The target is a thioredoxin family protein from Pseudomonadota.

Target sequence: MLRVLSLAFGFALPLPAIADKYLLMAEENGCYWCALWNEEISHIYPKTIEGQTTPLRRYDLHGETPDVEFVRKAHFTPTFILVDNGRDKGRVEGYPGEDFFWSLLTMMFERANISLEKES

Starting binder sequence: QSRLERAMEALRIIVQQRKEQYDAKGGSEEDKELFEEDIEEQMEMFLGMDLSEDDLEELLESFEEAVEDEDAEMKEIFQAFVRTVQRAAEEAQQ

This is the structural model for those sequences.
Amino acid sequence: MLRVLSLAFGFALPLPAIADKYLLMAEENGCYWCALWNEEISHIYPKTIEGQTTPLRRYDLHGETPDVEFVRKAHFTPTFILVDNGRDKGRVEGYPGEDFFWSLLTMMFERANISLEKES
Amino acid sequence: QSRLERAMEALRIIVQQRKEQYDAKGGSEEDKELFEEDIEEQMEMFLGMDLSEDDLEELLESFEEAVEDEDAEMKEIFQAFVRTVQRAAEEAQQ
């Protein structure tokens, strides 16, 4: 008579929570304006409410393209694409310097109806 | 300077950066069309802000002045931008 064996649970690693909103940066080797953005913004971006609302993700323009429903393919670097639930919600193409980058990003959030409220 | 004026100045700078990249890549007619479509779509995003007809007219005048001093390739880029703003202004009146 065979007895019931307790089955070991498969060791499924918990999947990390994927942010449904994020900022996607198209970059490429030799991109001067990408390097400038990295130097001026990259280190502070995750500390801002913008960076916490839409964490940065990067892809190489010439590499594997992320699984996003793009409105159109990016052709210039840097290109910053706002992604919400896998969908392209708008973009800033280029890096016009620090002050203007934040202004354009704010307008993109407003257009996409993305709130920057922090819940406690 | 208003928030709109700052944003338009930033877009002028971005357009110039894209032209430099387009030229550095050898510039094909196909790439030029994609560049113009990208500008148009980006403009429609920003013009989806609730702008008055007077703001749009002021914007058009500002771009026309900026274009007068640019070379022929830069003028084409700015003219695509101007066409996008003009279309948005016409739609806002309907």

All structures and binding changes are computed predictions, not measurements.

The first round makes the mutation Arg3Val in the binder's first helix. The starting design cannot be placed reliably on the target, so the arginine's contacts are unknown. The binder bearing Arg3Val is predicted to engage the target about as tightly as the start does, and the mutation is dropped. Valine makes no lasting contact, which may explain the indifference.

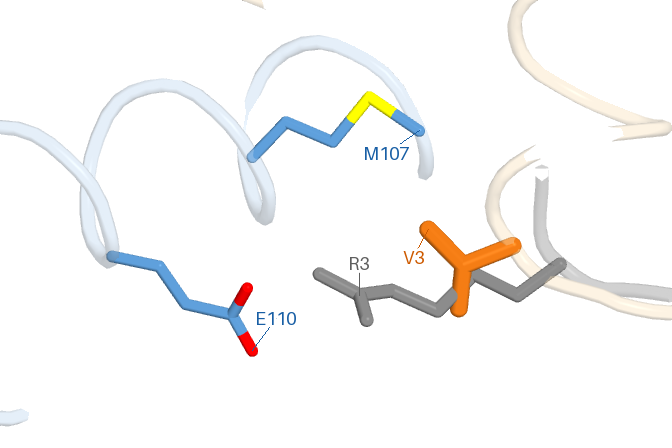
Arg3Val, with the old side chain gray, the new one orange, and target Met107 and Glu110 blue. Throughout, dashed lines are the polar contacts of just the one model drawn; the description keeps to bonds found in a majority of the models.

Round two combines Ala7Met and Ile13Asn in the same helix, again with the original contacts unknown. The result is probably a better binder and becomes the best design so far. Met7 rests against target Phe100, and Asn13 against target Trp33. Methionine's longer nonpolar chain plausibly suits an aromatic ring, but either mutation could be responsible.

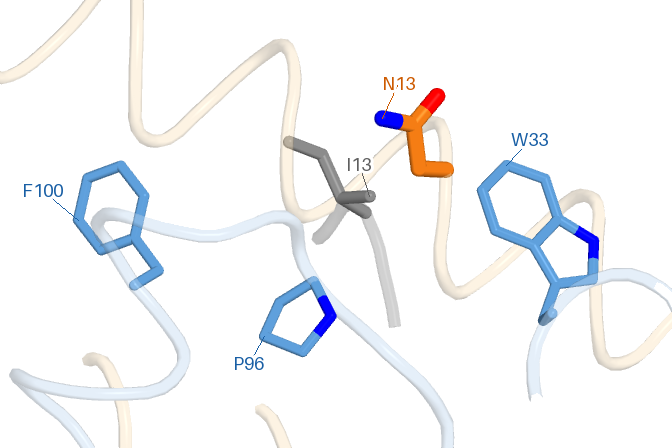
Ile13Asn with target Trp33, Pro96 and Phe100.

Round three introduces Arg18Leu in helix 1. The arginine touches target Phe76 and Glu93, forming a salt bridge with the latter and a hydrogen bond to its backbone. The mutation presumably makes the binder superior, and it is kept. Leucine touches the same residues without the polar bonds, while binder Ala10 leaves target Pro96. A long, charged side chain may cost more to bury beside Phe76 than its bonds repay.

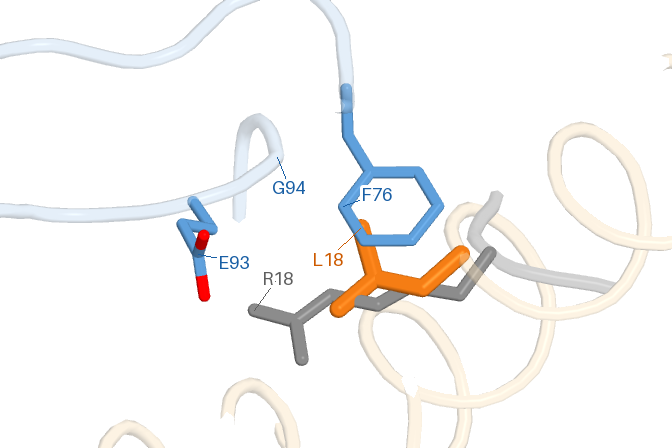
Arg18Leu with target Phe76, Glu93 and Gly94.

Round four makes Leu34Phe and Phe46Tyr in helix 2, where the leucine meets target His75 and the phenylalanine meets target Phe100 and Leu104. The variant is predicted to bind about as well and is not retained. Both new rings keep those partners, suggesting that they fit. Elsewhere, binder Glu41 gains packing against target Arg72, and binder Met49 loses target Ser103 and Leu104.

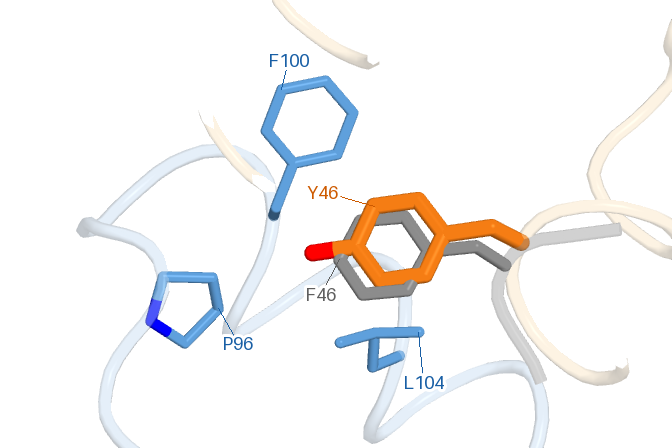
Phe46Tyr with target Pro96, Phe100 and Leu104.

Round five pairs Arg6Lys with Phe46Glu. Arg6, in helix 1, forms a salt bridge with target Asp99 and touches Phe100; Phe46 lies against target Phe100 and Leu104. Relative to the best design so far, predicted affinity falls sharply, and the pair is rejected. Lysine retains only Phe100 and glutamate only Leu104, while binder Met49 again loses Ser103 and Leu104. A charge on this hydrophobic patch is a likely cause, though the lost salt bridge may contribute.

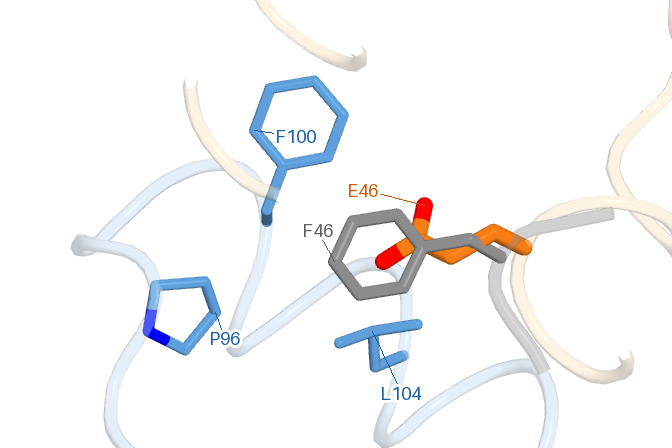
Phe46Glu with target Pro96, Phe100 and Leu104.

Round six tries Leu18His and Met45Leu. Leu18 touches target Phe76 and Glu93, and Met45, in helix 2, covers target Leu104, Met107 and Met108. This binder is expected to engage the target about as tightly as the best design so far, which stands. Both positions keep their partners. Histidine adds a hydrogen bond to the Glu93 backbone, perhaps offset by binder Phe35 and Asp38 leaving Phe76.

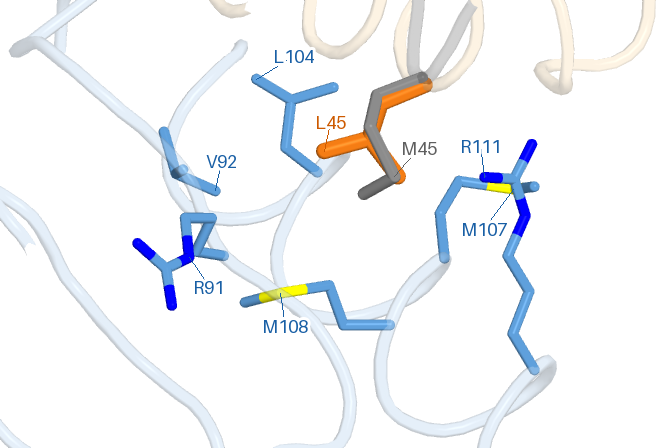
Met45Leu with target residues including Leu104, Met107 and Met108.

Round seven makes Ile14Val in helix 1, where isoleucine lies along the target loop of Gly94, Tyr95 and Pro96. This is probably a neutral change and is not kept. Valine reaches only Pro96, and binder Met49 loses target Ser103, so full coverage of the loop by this side chain seems dispensable.

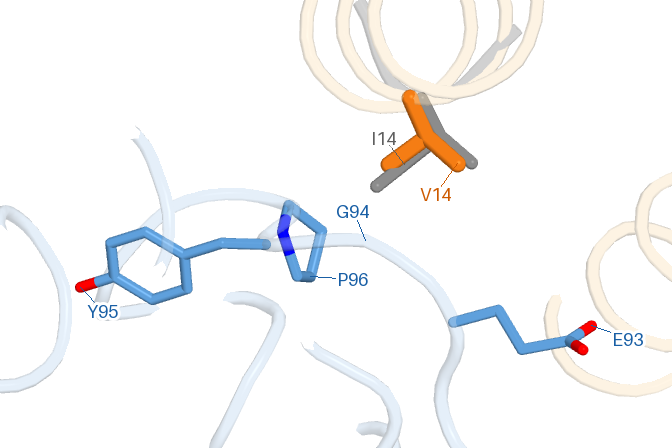
Ile14Val with target Glu93, Gly94, Tyr95 and Pro96.

Round eight combines Ile14Leu, facing that loop, with Glu41Ala in helix 2, where glutamate forms a salt bridge with target Arg72. In binding, the variant is presumably on par with the best design so far, and it is set aside. Leucine preserves the loop contacts, whereas alanine has no steady partner. A new salt bridge between binder Lys25 and target Glu28 may compensate.

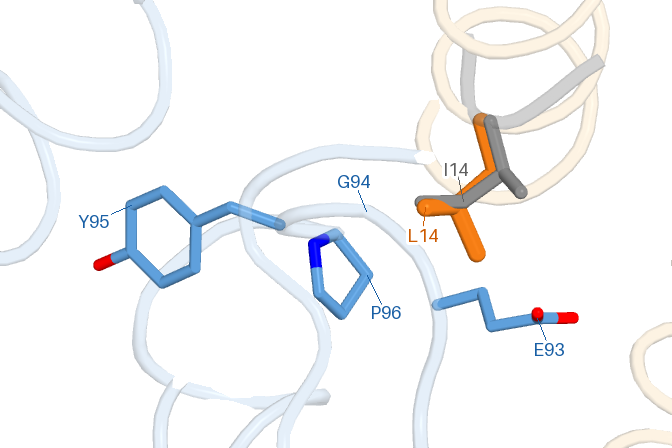
Ile14Leu with target Glu93, Gly94, Tyr95 and Pro96.

Round nine introduces Met7Tyr and Met45Phe. The first methionine touches target Phe100, the second Leu104, Met107 and Met108. The variant is modelled to bind worse and is discarded. Tyrosine only grazes Phe100, and phenylalanine exchanges Leu104 for target Arg111. Binder Asn13 also loses target Trp33, and binder Ile14 loses Gly94 and Tyr95. One or both rigid rings may fit poorly where flexible chains could adapt.

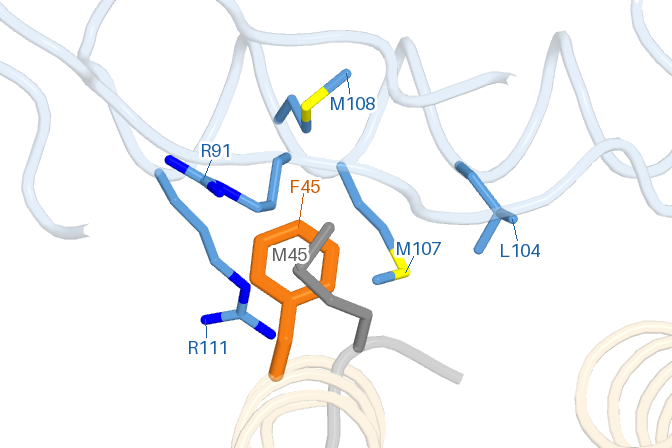
Met45Phe with target Arg91, Leu104, Met107, Met108 and Arg111.

Round ten tests Leu18Ala, at the contact with target Phe76 and Glu93, and Glu41His, at the salt bridge with target Arg72. Computed affinity stays near that of the best design so far, and neither is adopted. Alanine keeps only Phe76, while histidine meets target Arg91 and Glu93, hydrogen bonding to the latter. Binder Ala10 and Phe46 gain target Pro96, and binder Gln21 gains Thr77, possibly balancing the losses.

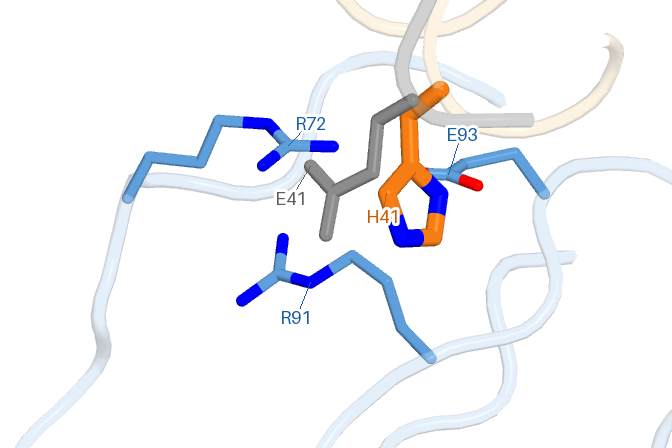
Glu41His with target Arg72, Arg91 and Glu93.

Round eleven makes Met7Val and Ile14Met, altering the residues on target Phe100 and the Gly94 to Pro96 loop, respectively. By prediction, the pair probably impairs recognition of the target, and it is dropped. Valine still touches Phe100, but methionine leaves the loop and merely brushes target Glu93. Binder Arg6, Asn13 and Met49 lose target Asp99, Trp33 and Leu104, respectively, although binder Gln17 gains Tyr95 and Lys25 pairs with Glu28. Such scattered changes suggest a less favorable seating of the binder.

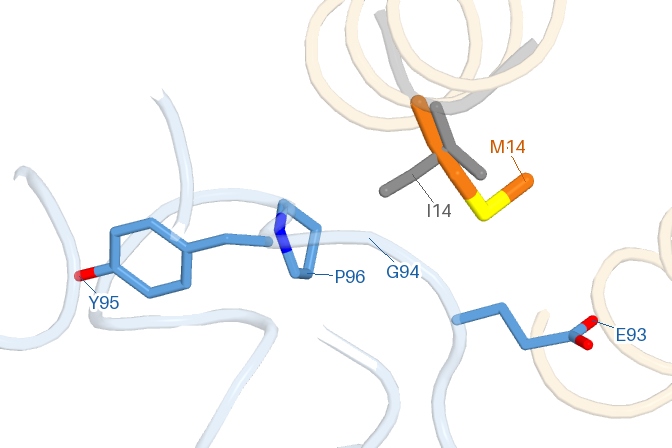
Ile14Met with target Glu93, Gly94, Tyr95 and Pro96.

Round twelve combines Leu34Tyr and Met49Leu. Leu34 touches target His75, and Met49, in a binder loop, touches target Phe100, Ser103, Leu104 and Met107. The binder bearing both is predicted to engage the target more tightly and is carried forward. Leu49 keeps the same partners, Tyr34 spans His75 and Phe76, and binder Lys25 also reaches Phe76. Fuller enclosure of that target ring may help, though neither mutation is tested alone.

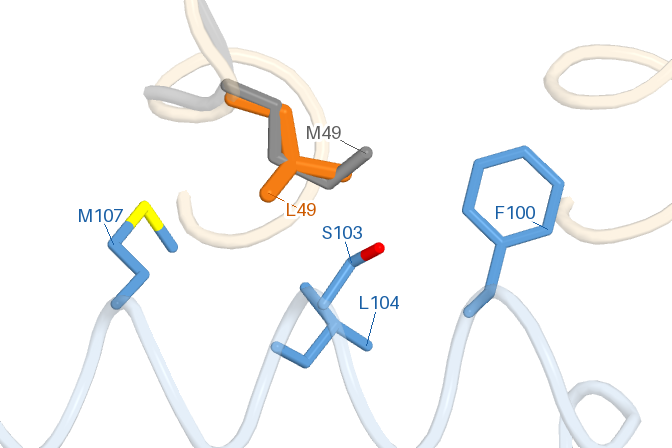
Met49Leu with target Phe100, Ser103, Leu104 and Met107.

Round thirteen makes Met43Leu at a helix 2 position without lasting target contact. This probably gives a better binder, and it is kept. Leucine likewise has no steady partner, but binder Gln42 gains a hydrogen bond to the backbone of target Arg91 as binder Glu41 loses its packing there. The effect is presumably indirect, perhaps through the binder's internal packing.

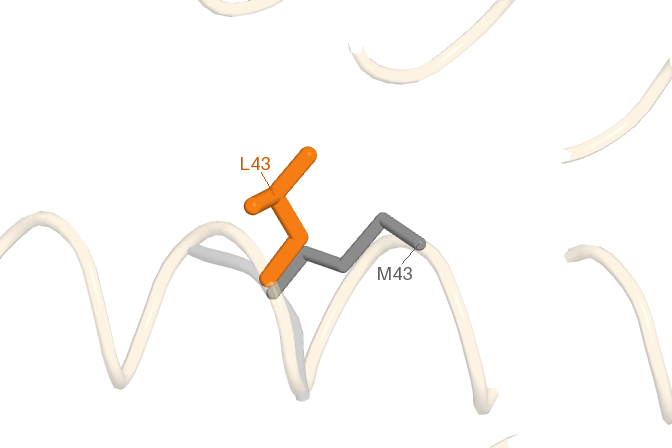
Met43Leu, with no target residue near enough to draw.

Round fourteen joins Ile14Met, on the target's Gly94 to Pro96 loop, with Asp31Lys in helix 2, where aspartate grazes target Phe76. The pair presumably makes the binder far inferior and is rejected. Methionine holds only Pro96, leaving Gly94 and Tyr95 to binder Gln17, and Lys31 finds no stable partner. Binder Tyr22 and Lys25 leave Phe76, the latter pairing with target Glu28. Uncovering Phe76 may compound a poor fit of methionine.

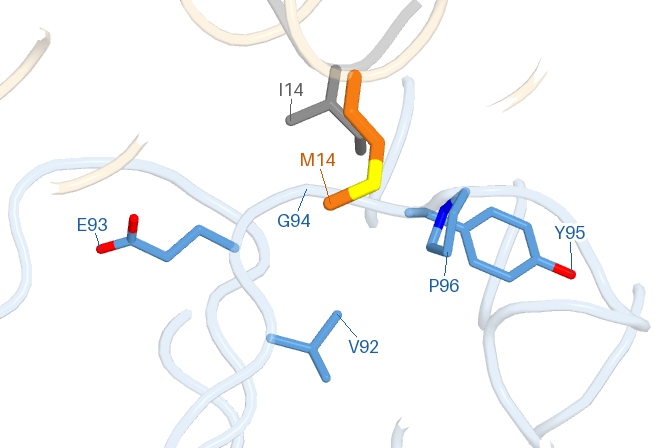
Ile14Met with target Val92 through Pro96.

Round fifteen introduces Gln42Met and Ile77Val. Gln42, in helix 2, touches target Val92 and Glu93 and hydrogen bonds to the backbone of Arg91 and Glu93; Ile77, in helix 4, has no steady target contact. The variant is predicted to bind better, and both mutations stay. Methionine keeps the packing without the hydrogen bonds, Val77 remains uninvolved, and binder Glu41 comes near the like-charged Glu93. A nonpolar chain may suit Val92 better, though Ile77Val could contribute indirectly.

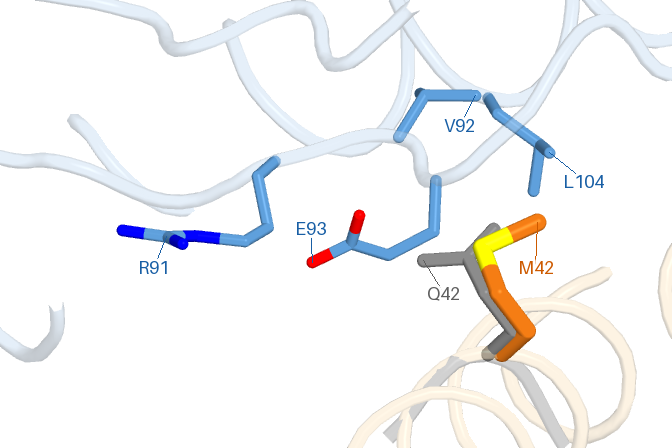
Gln42Met with target Arg91, Val92, Glu93 and Leu104.

Round sixteen pairs Asp38Ala with Phe46His. Asp38, in helix 2, forms a salt bridge with target Arg72 and touches Phe76 and the like-charged Glu93; Phe46 meets target Phe100 and Leu104. Predicted affinity falls below that of the best design so far, which stands. Alanine retains only Phe76 and histidine only Phe100, while binder Tyr22 and Phe35 lose Phe76. Either the missing charge pair or the reduced packing could be responsible.

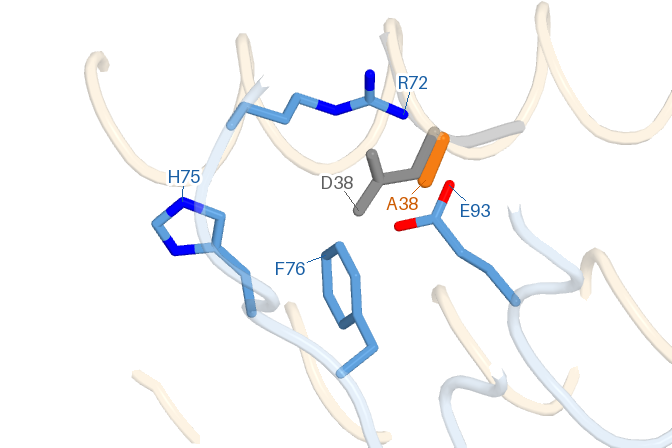
Asp38Ala with target Arg72, His75, Phe76 and Glu93.

Round seventeen makes Asp38Ala alone, replacing the same partner of target Arg72, Phe76 and Glu93. In the prediction, it probably impairs recognition, and it is dropped. Alanine again touches only Phe76, which binder Tyr22 leaves. A new salt bridge from binder Glu44 to target Arg111 apparently cannot compensate, suggesting that the aspartate's pairing with Arg72 outweighs any repulsion from Glu93.

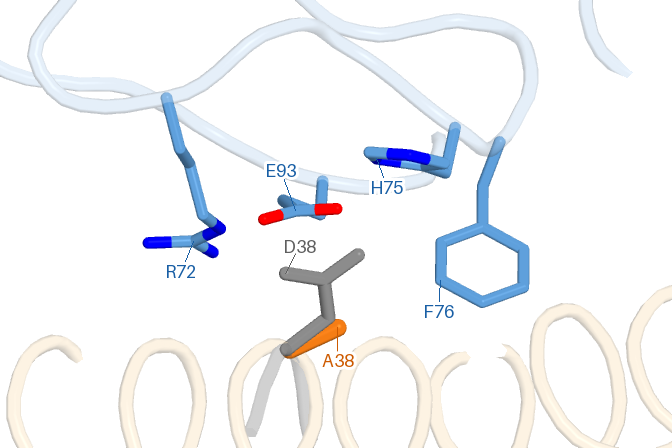
Asp38Ala alone, with target Arg72, His75, Phe76 and Glu93.

Round eighteen combines Glu41Asp and Leu59Met. Glu41 forms a salt bridge with target Arg72, touches Arg91 and sits near Glu93; Leu59, in helix 3, has no lasting target contact. This binder is expected to engage the target more tightly, and it is retained. Aspartate packs against Arg72 and keeps the salt bridge, without the Arg91 contact or the close approach to Glu93. The shorter chain may relieve repulsion, although Met59, still off the interface, could also matter.

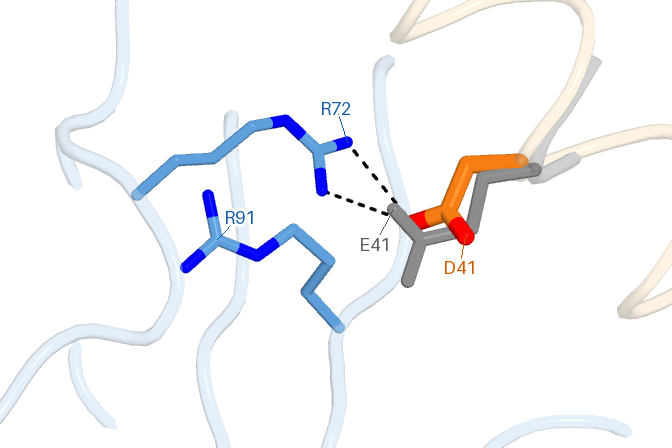
Glu41Asp with target Arg72 and Arg91.

This design is the best overall and is predicted to bind far better than the start, with a confidently modelled interface. It carries Ala7Met, Ile13Asn, Arg18Leu, Leu34Tyr, Glu41Asp, Gln42Met, Met43Leu, Met49Leu, Leu59Met and Ile77Val.

Final binder sequence: QSRLERMMEALRNIVQQLKEQYDAKGGSEEDKEYFEEDIEDMLEMFLGLDLSEDDLEEMLESFEEAVEDEDAEMKEVFQAFVRTVQRAAEEAQQ

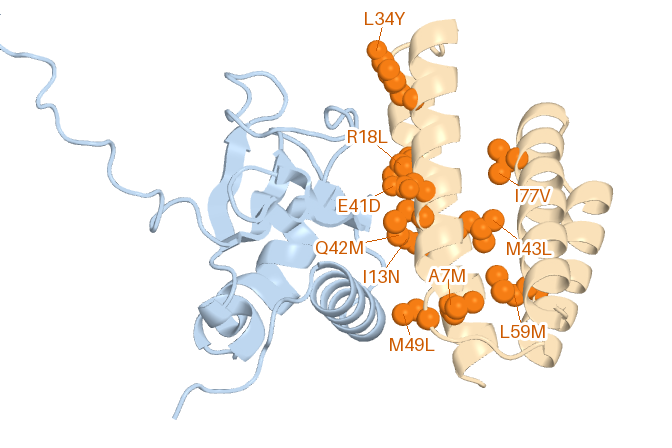
The final complex, with the target pale blue, the binder pale orange and the mutated side chains as orange spheres.

Against this target, the predictions favor hydrophobic cover for its helical patch of Phe100, Leu104, Met107 and Met108, supplied by binder Met7, Met45, Phe46 and Leu49. Leucine appears acceptable at position 45 and tyrosine at 46. The target loop around Pro96 is best met by a branched aliphatic residue at binder position 14, and target Val92 seems to suit methionine at 42. Target Phe76 is surrounded by binder Leu18, Gln21, Tyr22, Lys25, Tyr34 and Phe35, with several uncharged residues tolerated at 18. Target Arg72 favors aspartate at binder position 38 and perhaps at 41, where the charge is more dispensable.

The predictions disfavor arginine at binder position 18 and alanine at 38. On the less certain evidence of paired mutations, they also argue against glutamate at 46, methionine at 14, phenylalanine at 45, and tyrosine or valine at 7.